Interviewer: The target is 50S ribosomal protein L18e from the DPANN group.

Target sequence: MKLRNFTDNSKKELILALKKQHVKDKKQLWLDLAKRLNKASRNMPAVNLKKIEQNTKENDIVIVAGKILSDGELSKKITLCSFNASESALDKIKEANCKYIGFDELMKLKKLNNVKIMA

Starting minibinder: HKMEEYKKIILELIERLGKFETPKEFYSIKSNIFSVFEKVEDEKMADELVEIFFDTYEKVEERLEKLENQ

A model of the two together, with the target as the first chain:
């Protein structure tokens, strides 16, 4: 049996951290994200800013278990979290005054209202 | 030492989790495992045990789902 389950060590470390967070606070969100990242090792989801803008409201927290791409524009104040993002996408997120956070910061948030996982 | 006792308890519970017969038993054992995890202060030991727990969980997840849908 030969399977490519992970693309690098940082992905494996994140999956473990999400699993540990699930054990700690029992929130299904972390287990769901861990499963998505594990399945995405062969086909990582890629989501453009256009799709994010079309499917979000002001103050949403948007999580992509994959890569955020730069096509489109953001006009709403939202918080984005992803495993990866293109340089162009990060620039547009910053220029739109949106917040881009890592998973370690996401796991420390006390309130997780208006959370959406996009693929 | 207490950390070794917690490790032993968690490993025994994980083995029982893999041999569960009913969904009720599965969730009871999982709850006990998580409760003992709260007491594990050794980060490296916790990492190792979490990996073992989820390895077992993944092996039996399909069986659990089938039993829940009976």
């Amino acid at each position: 049996m030969k399977l490519r389950n992970f693309t690098d060590n940082s992905k494996k470390e994140l999956i473990l951290a999400l699993k540990k967070q699930h054990v700690k606070d029992k929130k299904q969100l972390w287990l769901d994200l861990a499963k998505r990242l594990n399945k995405a090792s062969r086909n990582m989801p890629a989501v453009n800013l256009k799709k994010i803008e079309q499917n979000t409201k002001e103050n949403d927290i948007v999580i992509v278990a994959g890569k955020i791409l730069s096509d489109g524009e953001l006009s709403k104040k939202i918080t984005l979290c992803s495993f990866n993002a293109s340089e162009s996408a990060l620039d547009k997120i910053k220029e739109a005054n949106c917040k881009y956070i890592g998973f370690d910061e996401l796991m420390k948030l006390k309130k997780l209202n208006n959370v959406k996982i996009m693929a | 030492h207490k950390m070794e006792e917690y490790k032993k308890i968690i490993l025994e519970l994980i083995e029982r989790l893999g041999k569960f017969e009913t969904p009720k038993e599965f969730y009871s054992i999982k709850s006990n495992i998580f409760s003992v995890f709260e007491k594990v202060e050794d980060e490296k030991m916790a990492d190792e045990l979490v990996e073992i727990f989820f390895d077992t969980y993944e092996k039996v997840e399909e069986r659990l789902e089938k039993l829940e849908n009976q």

Designer: All structures and binding effects here are computed predictions, not experimental measurements.

Interviewer: Is the F34H+E38W+Y57H mutant predicted to be a poorer binder than the starting design?

Designer: Yes, far poorer, with no reliable binding arrangement. In the starting design, Phe34 rests against the target's His22, Val23 and Lys26, Tyr57 grazes the target's Leu31 and Lys35, and Glu38 has no steady partner. Histidine makes position 34 more polar, but the blame could lie with any of these mutations.

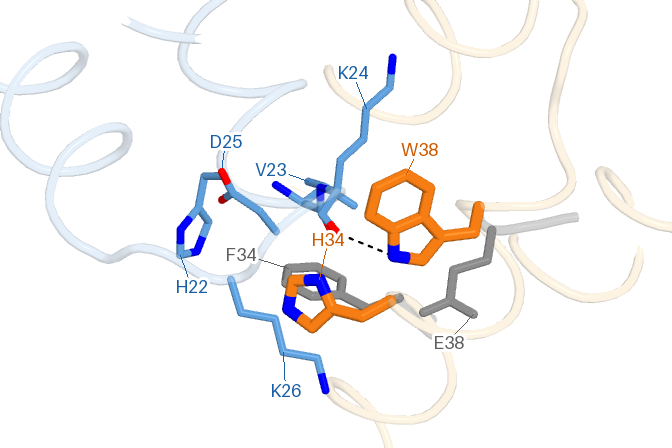
F34H and E38W near target residues His22 through Lys26, with old side chains gray, new ones orange and the target's blue. Each close-up shows one of several predicted models, with close polar atoms joined by dashes; the description keeps to bonds found in a majority of the models.

Interviewer: What does F34L+E51Q+Y57F do to the modelled strength of the complex?

Designer: Weakens it greatly. The binder loses the ring at 34, the charge of Glu51 beside the target's Leu16, and the hydroxyl of Tyr57. Its placement becomes too uncertain to tell which loss matters.

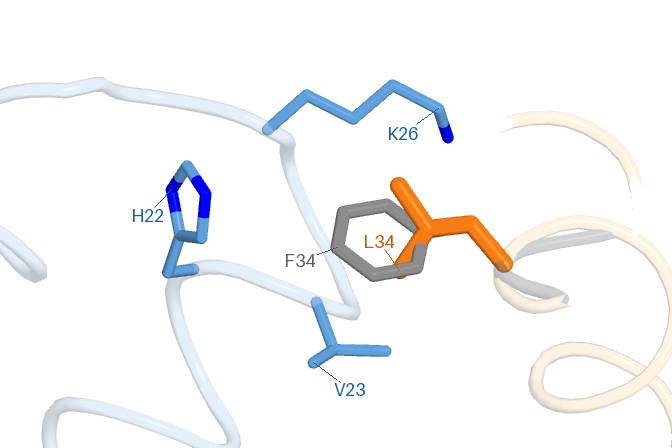
F34L overlaid on the earlier pose, beside target His22, Val23 and Lys26.

Interviewer: Would D47E+F54L+E61T tighten or loosen the predicted grip?

Designer: Loosen it sharply, leaving no dependable pose. All sit on the binder's third helix, where Asp47 and Glu61 form salt bridges with the target's Lys20 and Lys35, and Phe54 lies against its Lys19, Val23 and Leu31. Shrinking that ring while removing the charge at 61 may cost both packing and attraction.

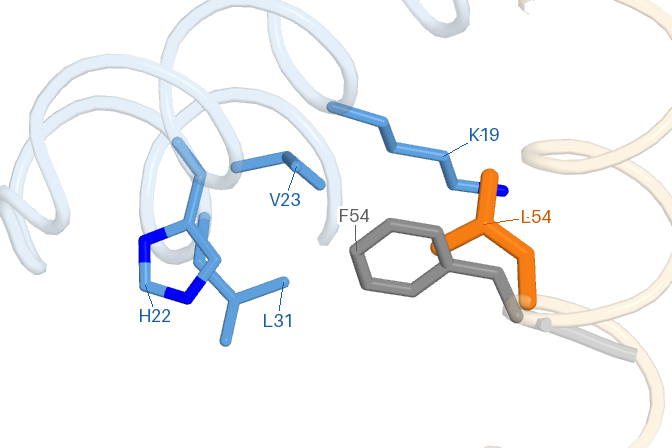
F54L overlaid on the earlier pose, beside target Lys19, His22, Val23 and Leu31.

Interviewer: Is M3E+S35K expected to increase affinity?

Designer: No, a large decrease is expected, and the binder finds no convincing position. Neither Met3 in its first helix nor Ser35 in its second steadily touches the target, so contacts don't explain this.

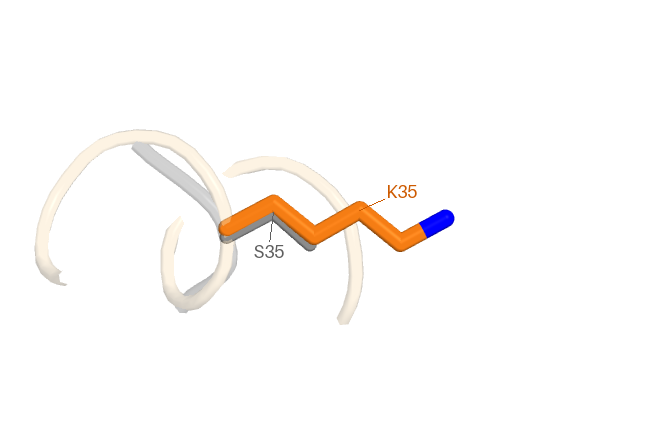
S35K overlaid on the earlier pose, with no target residue close enough to draw.

Interviewer: Can I order F34L+E51Q+F54L without worrying about losing binding?

Designer: No, predicted binding drops steeply, with no trustworthy pose. Both phenylalanines reach the target's Val23, so shrinking them together may leave it poorly covered. Position 51 also loses its charge, which confounds that reading.

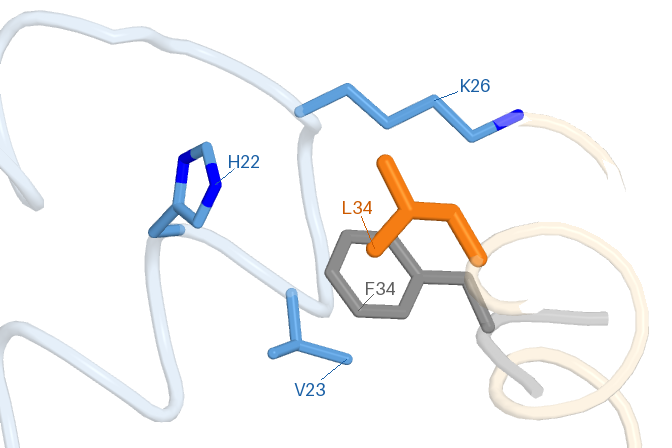
F34L beside target His22, Val23 and Lys26.

Interviewer: Up, down or flat: predicted binding after E38S+V50A+F54P?

Designer: Far down, and the placement is unresolved. The binder's Val50 nestles against the target's Leu16, Lys19 and Lys20, and alanine offers less surface. Proline removes the ring at 54 and probably disrupts the helix too.

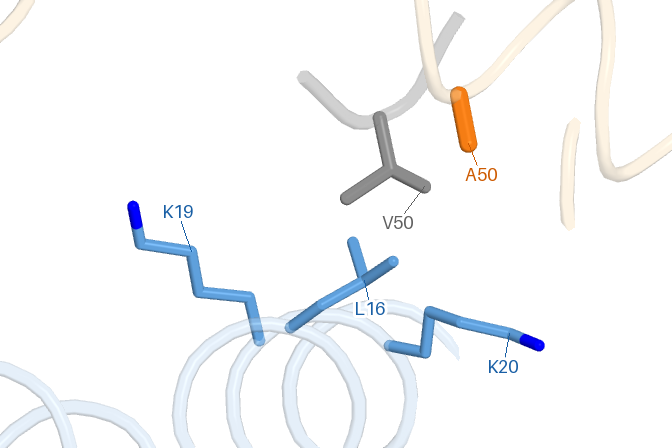
V50A overlaid on the earlier pose, beside target Leu16, Lys19 and Lys20.

Interviewer: Is F37M+V50L+Y57F a poorer binder in the predictions?

Designer: Yes, much poorer, without a settled pose. The binder's Phe37 loses the ring that leans on the target's Val23, position 50 grows, and 57 loses its hydroxyl. All the replacements are hydrophobic, so greasiness alone seems insufficient.

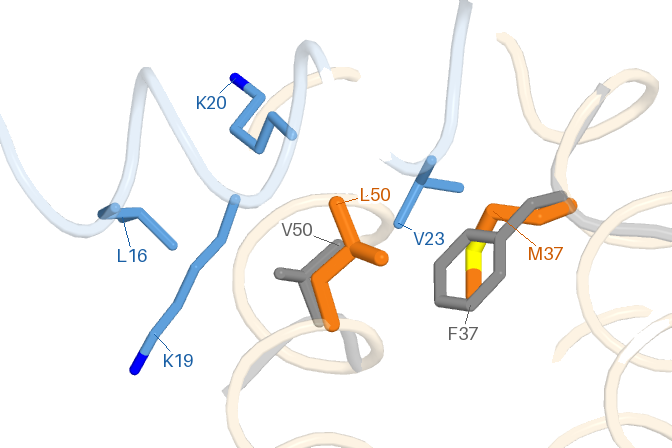
V50L and F37M overlaid on the earlier pose, beside target Leu16, Lys19, Lys20 and Val23.

Interviewer: What does F37V+V50W+E61Q do to the computed strength of the complex?

Designer: Weakens it severely, and no clear arrangement emerges. Tryptophan may crowd the space Val50 fills, valine has less reach toward the target's Val23, and glutamine cannot form the salt bridge with its Lys35.

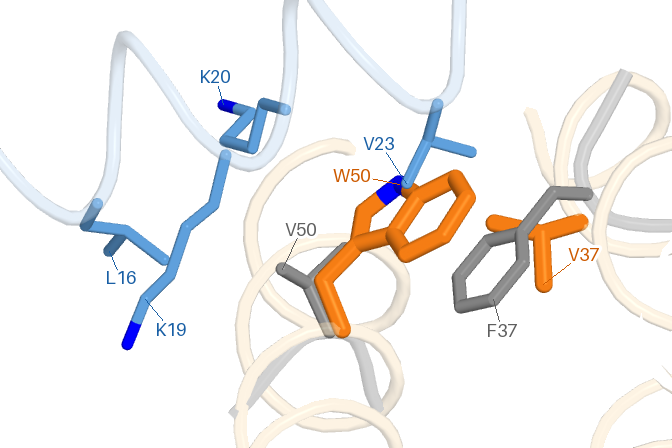
V50W and F37V overlaid on the earlier pose, beside target Leu16, Lys19, Lys20 and Val23.

Interviewer: Would K30V+E43D+V50A tighten or loosen the modelled grip?

Designer: Loosen it greatly, with the docking left uncertain. In the starting design, Lys30 brushes the target's His22 and Glu43 pairs with its Lys20. Every replacement is shorter, so lost reach is plausible, though no single culprit stands out.

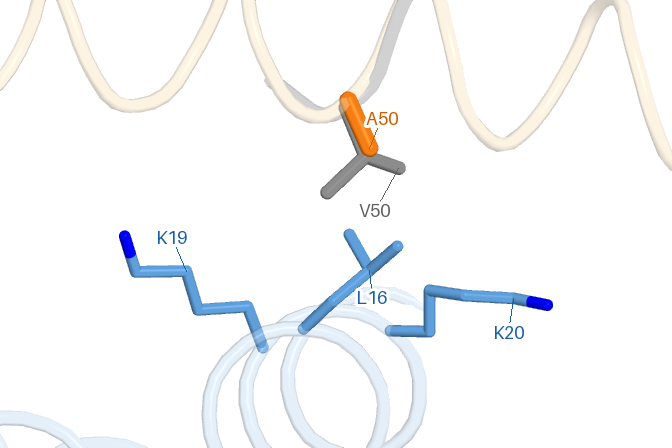
V50A overlaid on the earlier pose, near target Leu16, Lys19 and Lys20.

Interviewer: Is V50M+E51I expected to increase affinity?

Designer: No, a large decrease is expected. Both binder positions touch the target's Leu16, which ought to welcome hydrophobic neighbors. With no reliable pose, the contacts offer no explanation.

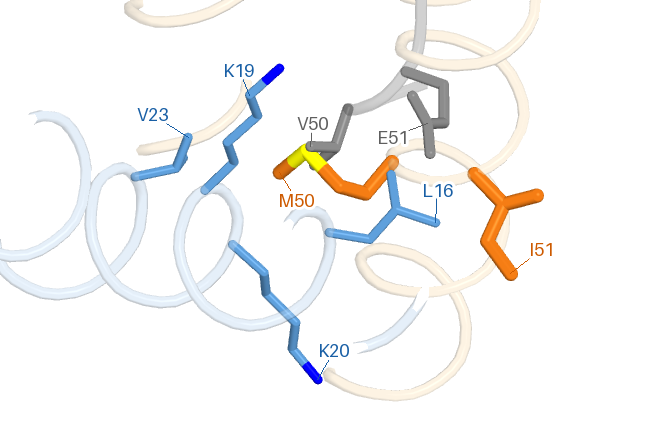
V50M and E51I beside target Leu16, Lys19, Lys20 and Val23.

Interviewer: Can I order F34L+E43K+E61D without worrying about losing binding?

Designer: By the predictions, yes: binding should improve greatly, and this becomes the incumbent. Leu34 keeps the target's Val23 and Lys26 but releases His22. Lys43 gives up the salt bridge to the target's Lys20, while Asp61 preserves the one to Lys35.

Elsewhere, the binder's Phe53 now meets the target's Val23, and its residues 47, 50 and 51 ease away from Leu16. I infer a better seating around Val23. No mutation earns the credit alone, and F34L also appears in mutants that fare badly.

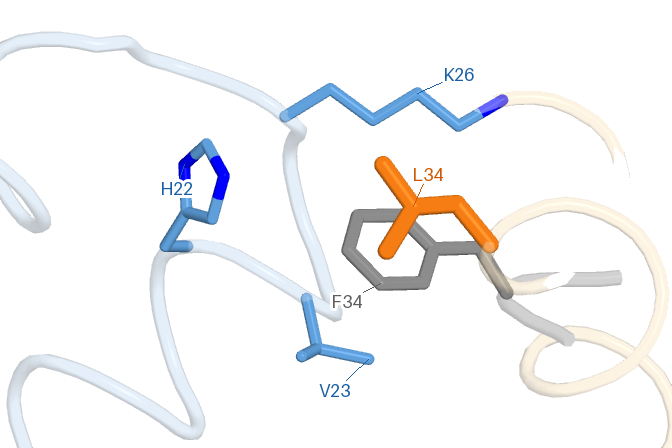
F34L next to target His22, Val23 and Lys26.

Interviewer: Up, down or flat: predicted binding after L34I+E51R?

Designer: Down, against the new incumbent. Ile34 still touches the target's Lys26 but loses Val23, perhaps because it branches closer to the backbone. Arg51 and Val50 now press on the target's Leu16, without making up the difference. Arginine also brings positive charge toward a lysine-rich surface.

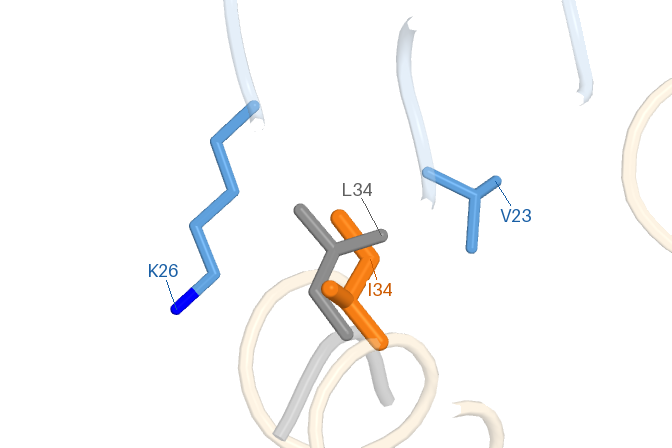
L34I beside target Val23 and Lys26.

Interviewer: Is E51I+E62D predicted to be a poorer binder than the incumbent?

Designer: No, a better one, and both mutations carry forward. Ile51 only skims the target's Leu16, as glutamate does, and position 62 has no steady contact either way. A hydrophobic neighbor may suit Leu16, but the contacts don't explain the gain, and E51I fares badly alongside V50M in the starting design.

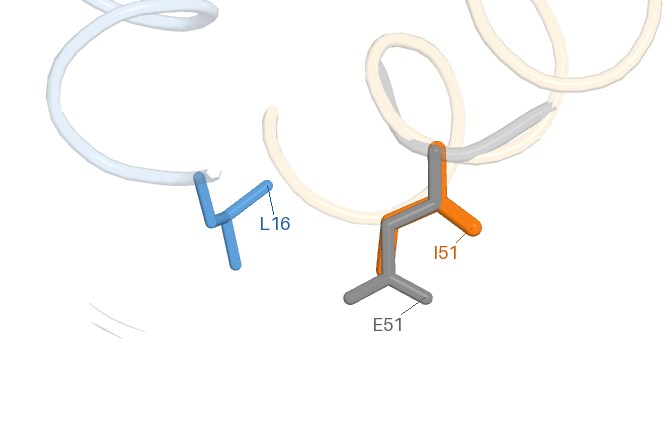
E51I beside target Leu16.

Interviewer: What does F37I+F53N do to the modelled strength of the complex?

Designer: Weakens it greatly. Both rings lie against the target's Val23; Ile37 hardly reaches it, and polar Asn53 has no steady contact. The binder's Phe54 also leaves Val23, its Lys30 leaves His22, and its Glu58 loses the salt bridge to Lys19. That suggests this hydrophobic cluster positions the surrounding interface.

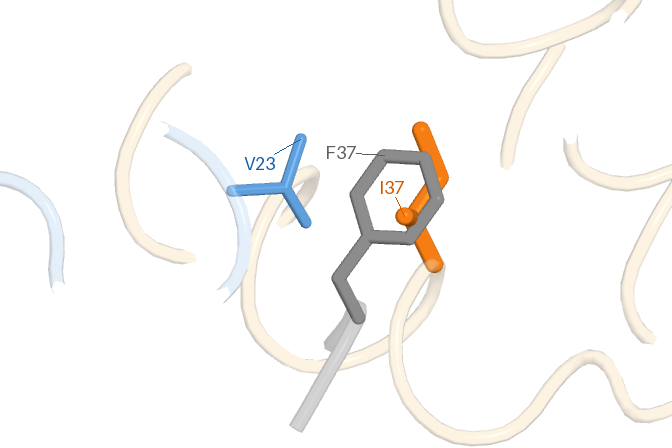
F37I beside target Val23.

Interviewer: Would E38D+V50I+E58D tighten or loosen the predicted grip?

Designer: Neither, likely, so the incumbent stays. Its Glu38 and Glu58 pair with the target's Lys26 and Lys19 respectively, and the aspartates keep those salt bridges. Position 50 shifts from the target's Lys19 to Lys20 and Val23. Charge seems to matter more than length for these acids.

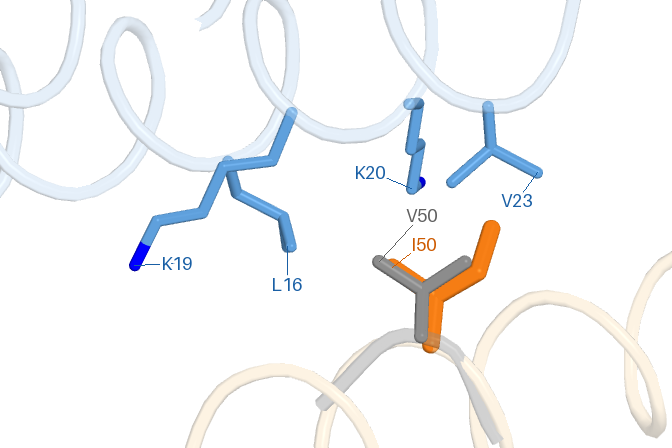
V50I beside target Leu16, Lys19, Lys20 and Val23.

Interviewer: Is D47Q+I51T+E58T expected to increase affinity?

Designer: No, a large decrease is expected, with no credible pose. Neutral residues replace the acids that pair with the target's Lys20 and Lys19, a plausible cause, though position 51 also becomes more polar beside its Leu16.

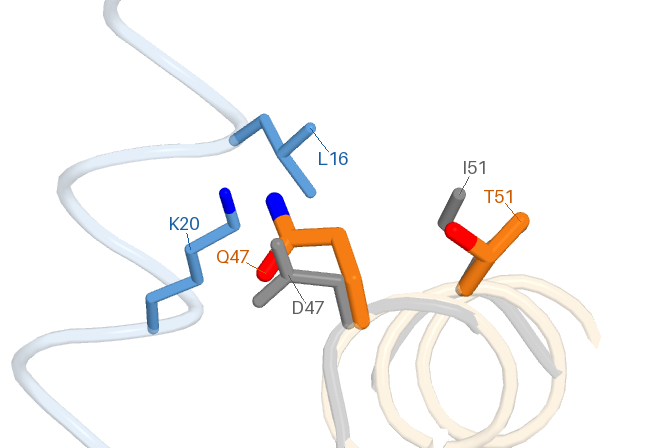
D47Q and I51T overlaid on the earlier pose, beside target Leu16 and Lys20.

Interviewer: Can I order F54W+E58F without worrying about losing binding?

Designer: No, predicted binding falls sharply. Trp54 keeps phenylalanine's partners and adds the target's His22. Phe58 lies against the target's Lys19 and Lys35 but cannot form a salt bridge. Meanwhile the binder's Lys30 and Asp47 lose their packing against His22 and Lys20. The extra bulk apparently doesn't repay those losses.

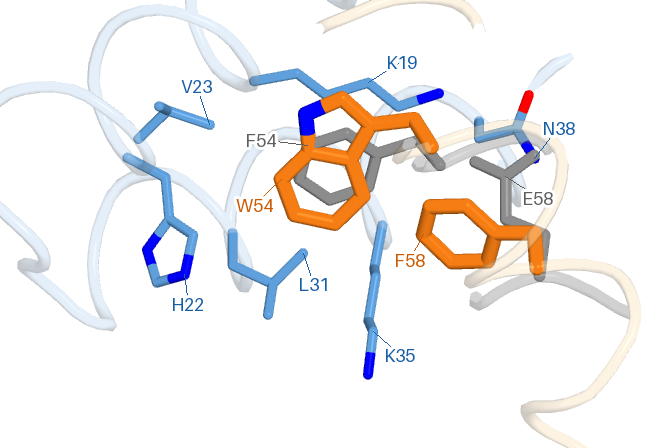
F54W and E58F beside target Lys19, His22, Val23, Leu31, Lys35 and Asn38.

Interviewer: Up, down or flat: predicted binding after S31G+D55E?

Designer: Flat, so neither is kept. These binder positions make no steady contact with the target, before or after.

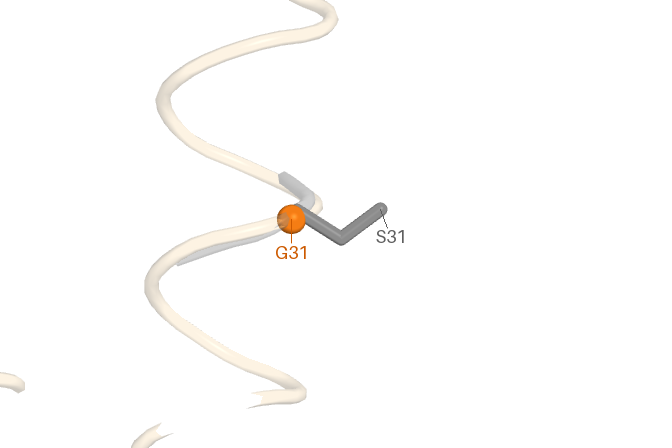
S31G, with no target residue close enough to draw.

Interviewer: Is D47L+I51N+Y57F a poorer binder in the predictions?

Designer: Yes, far poorer, and its placement is uncertain. Leucine cannot form a salt bridge with the target's Lys20, asparagine puts a polar group near its Leu16, and Tyr57, now resting on its Leu31, loses the hydroxyl. Every mutant altering Tyr57 fares badly, but always with other mutations present.

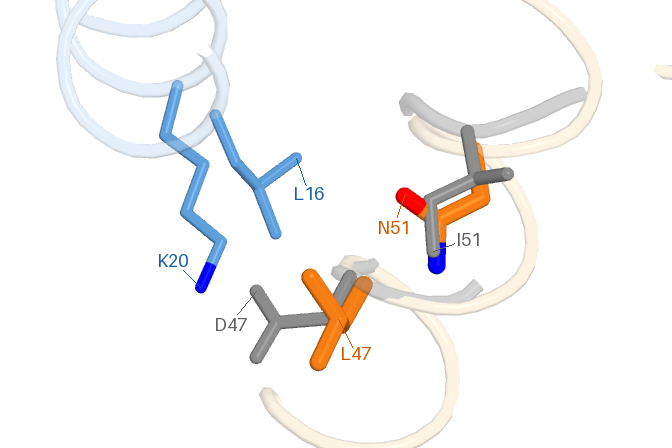
D47L and I51N overlaid on the earlier pose, beside target Leu16 and Lys20.

Interviewer: Which design is best overall?

Designer: The one carrying F34L+E43K+E51I+E61D+E62D, which has a confidently modelled interface and is predicted to bind far better than the start.

Final sequence: HKMEEYKKIILELIERLGKFETPKEFYSIKSNILSVFEKVEDKKMADELVIIFFDTYEKVDDRLEKLENQ

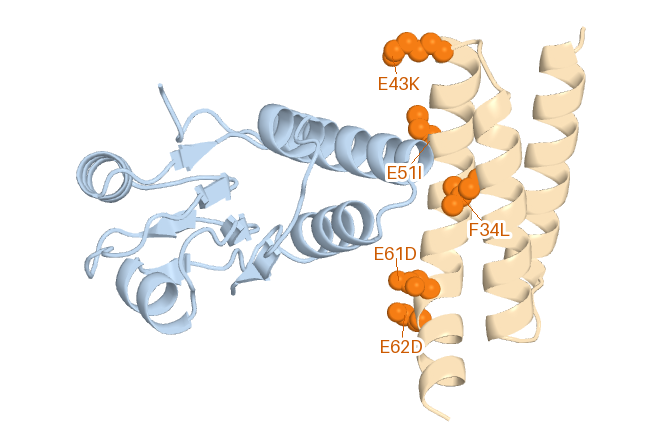
The whole final complex, with the target pale blue, the binder pale orange and the changed side chains as orange spheres.

Interviewer: What does this target want from a binder?

Designer: The predictions favor a hydrophobic cluster around the target's Val23, made from the binder's Leu34, Phe37, Phe53 and Phe54. Tyr57 extends it to the target's Leu31, a compact valine or isoleucine fits binder position 50, and Lys30 hydrogen-bonds to the target's His22.

Around that, they favor acids at binder positions 38, 47, 58 and 61, meeting the target's Lys26, Lys20, Lys19 and Lys35 respectively. The binder's Lys43 sits near the like-charged Lys20, so I wouldn't assume it helps.

They disfavor shrinking the rings at 37, 53 and 54, neutralizing those salt bridges, or trading them for bulk. Since the mutations always come in combination, each single-position preference remains an inference.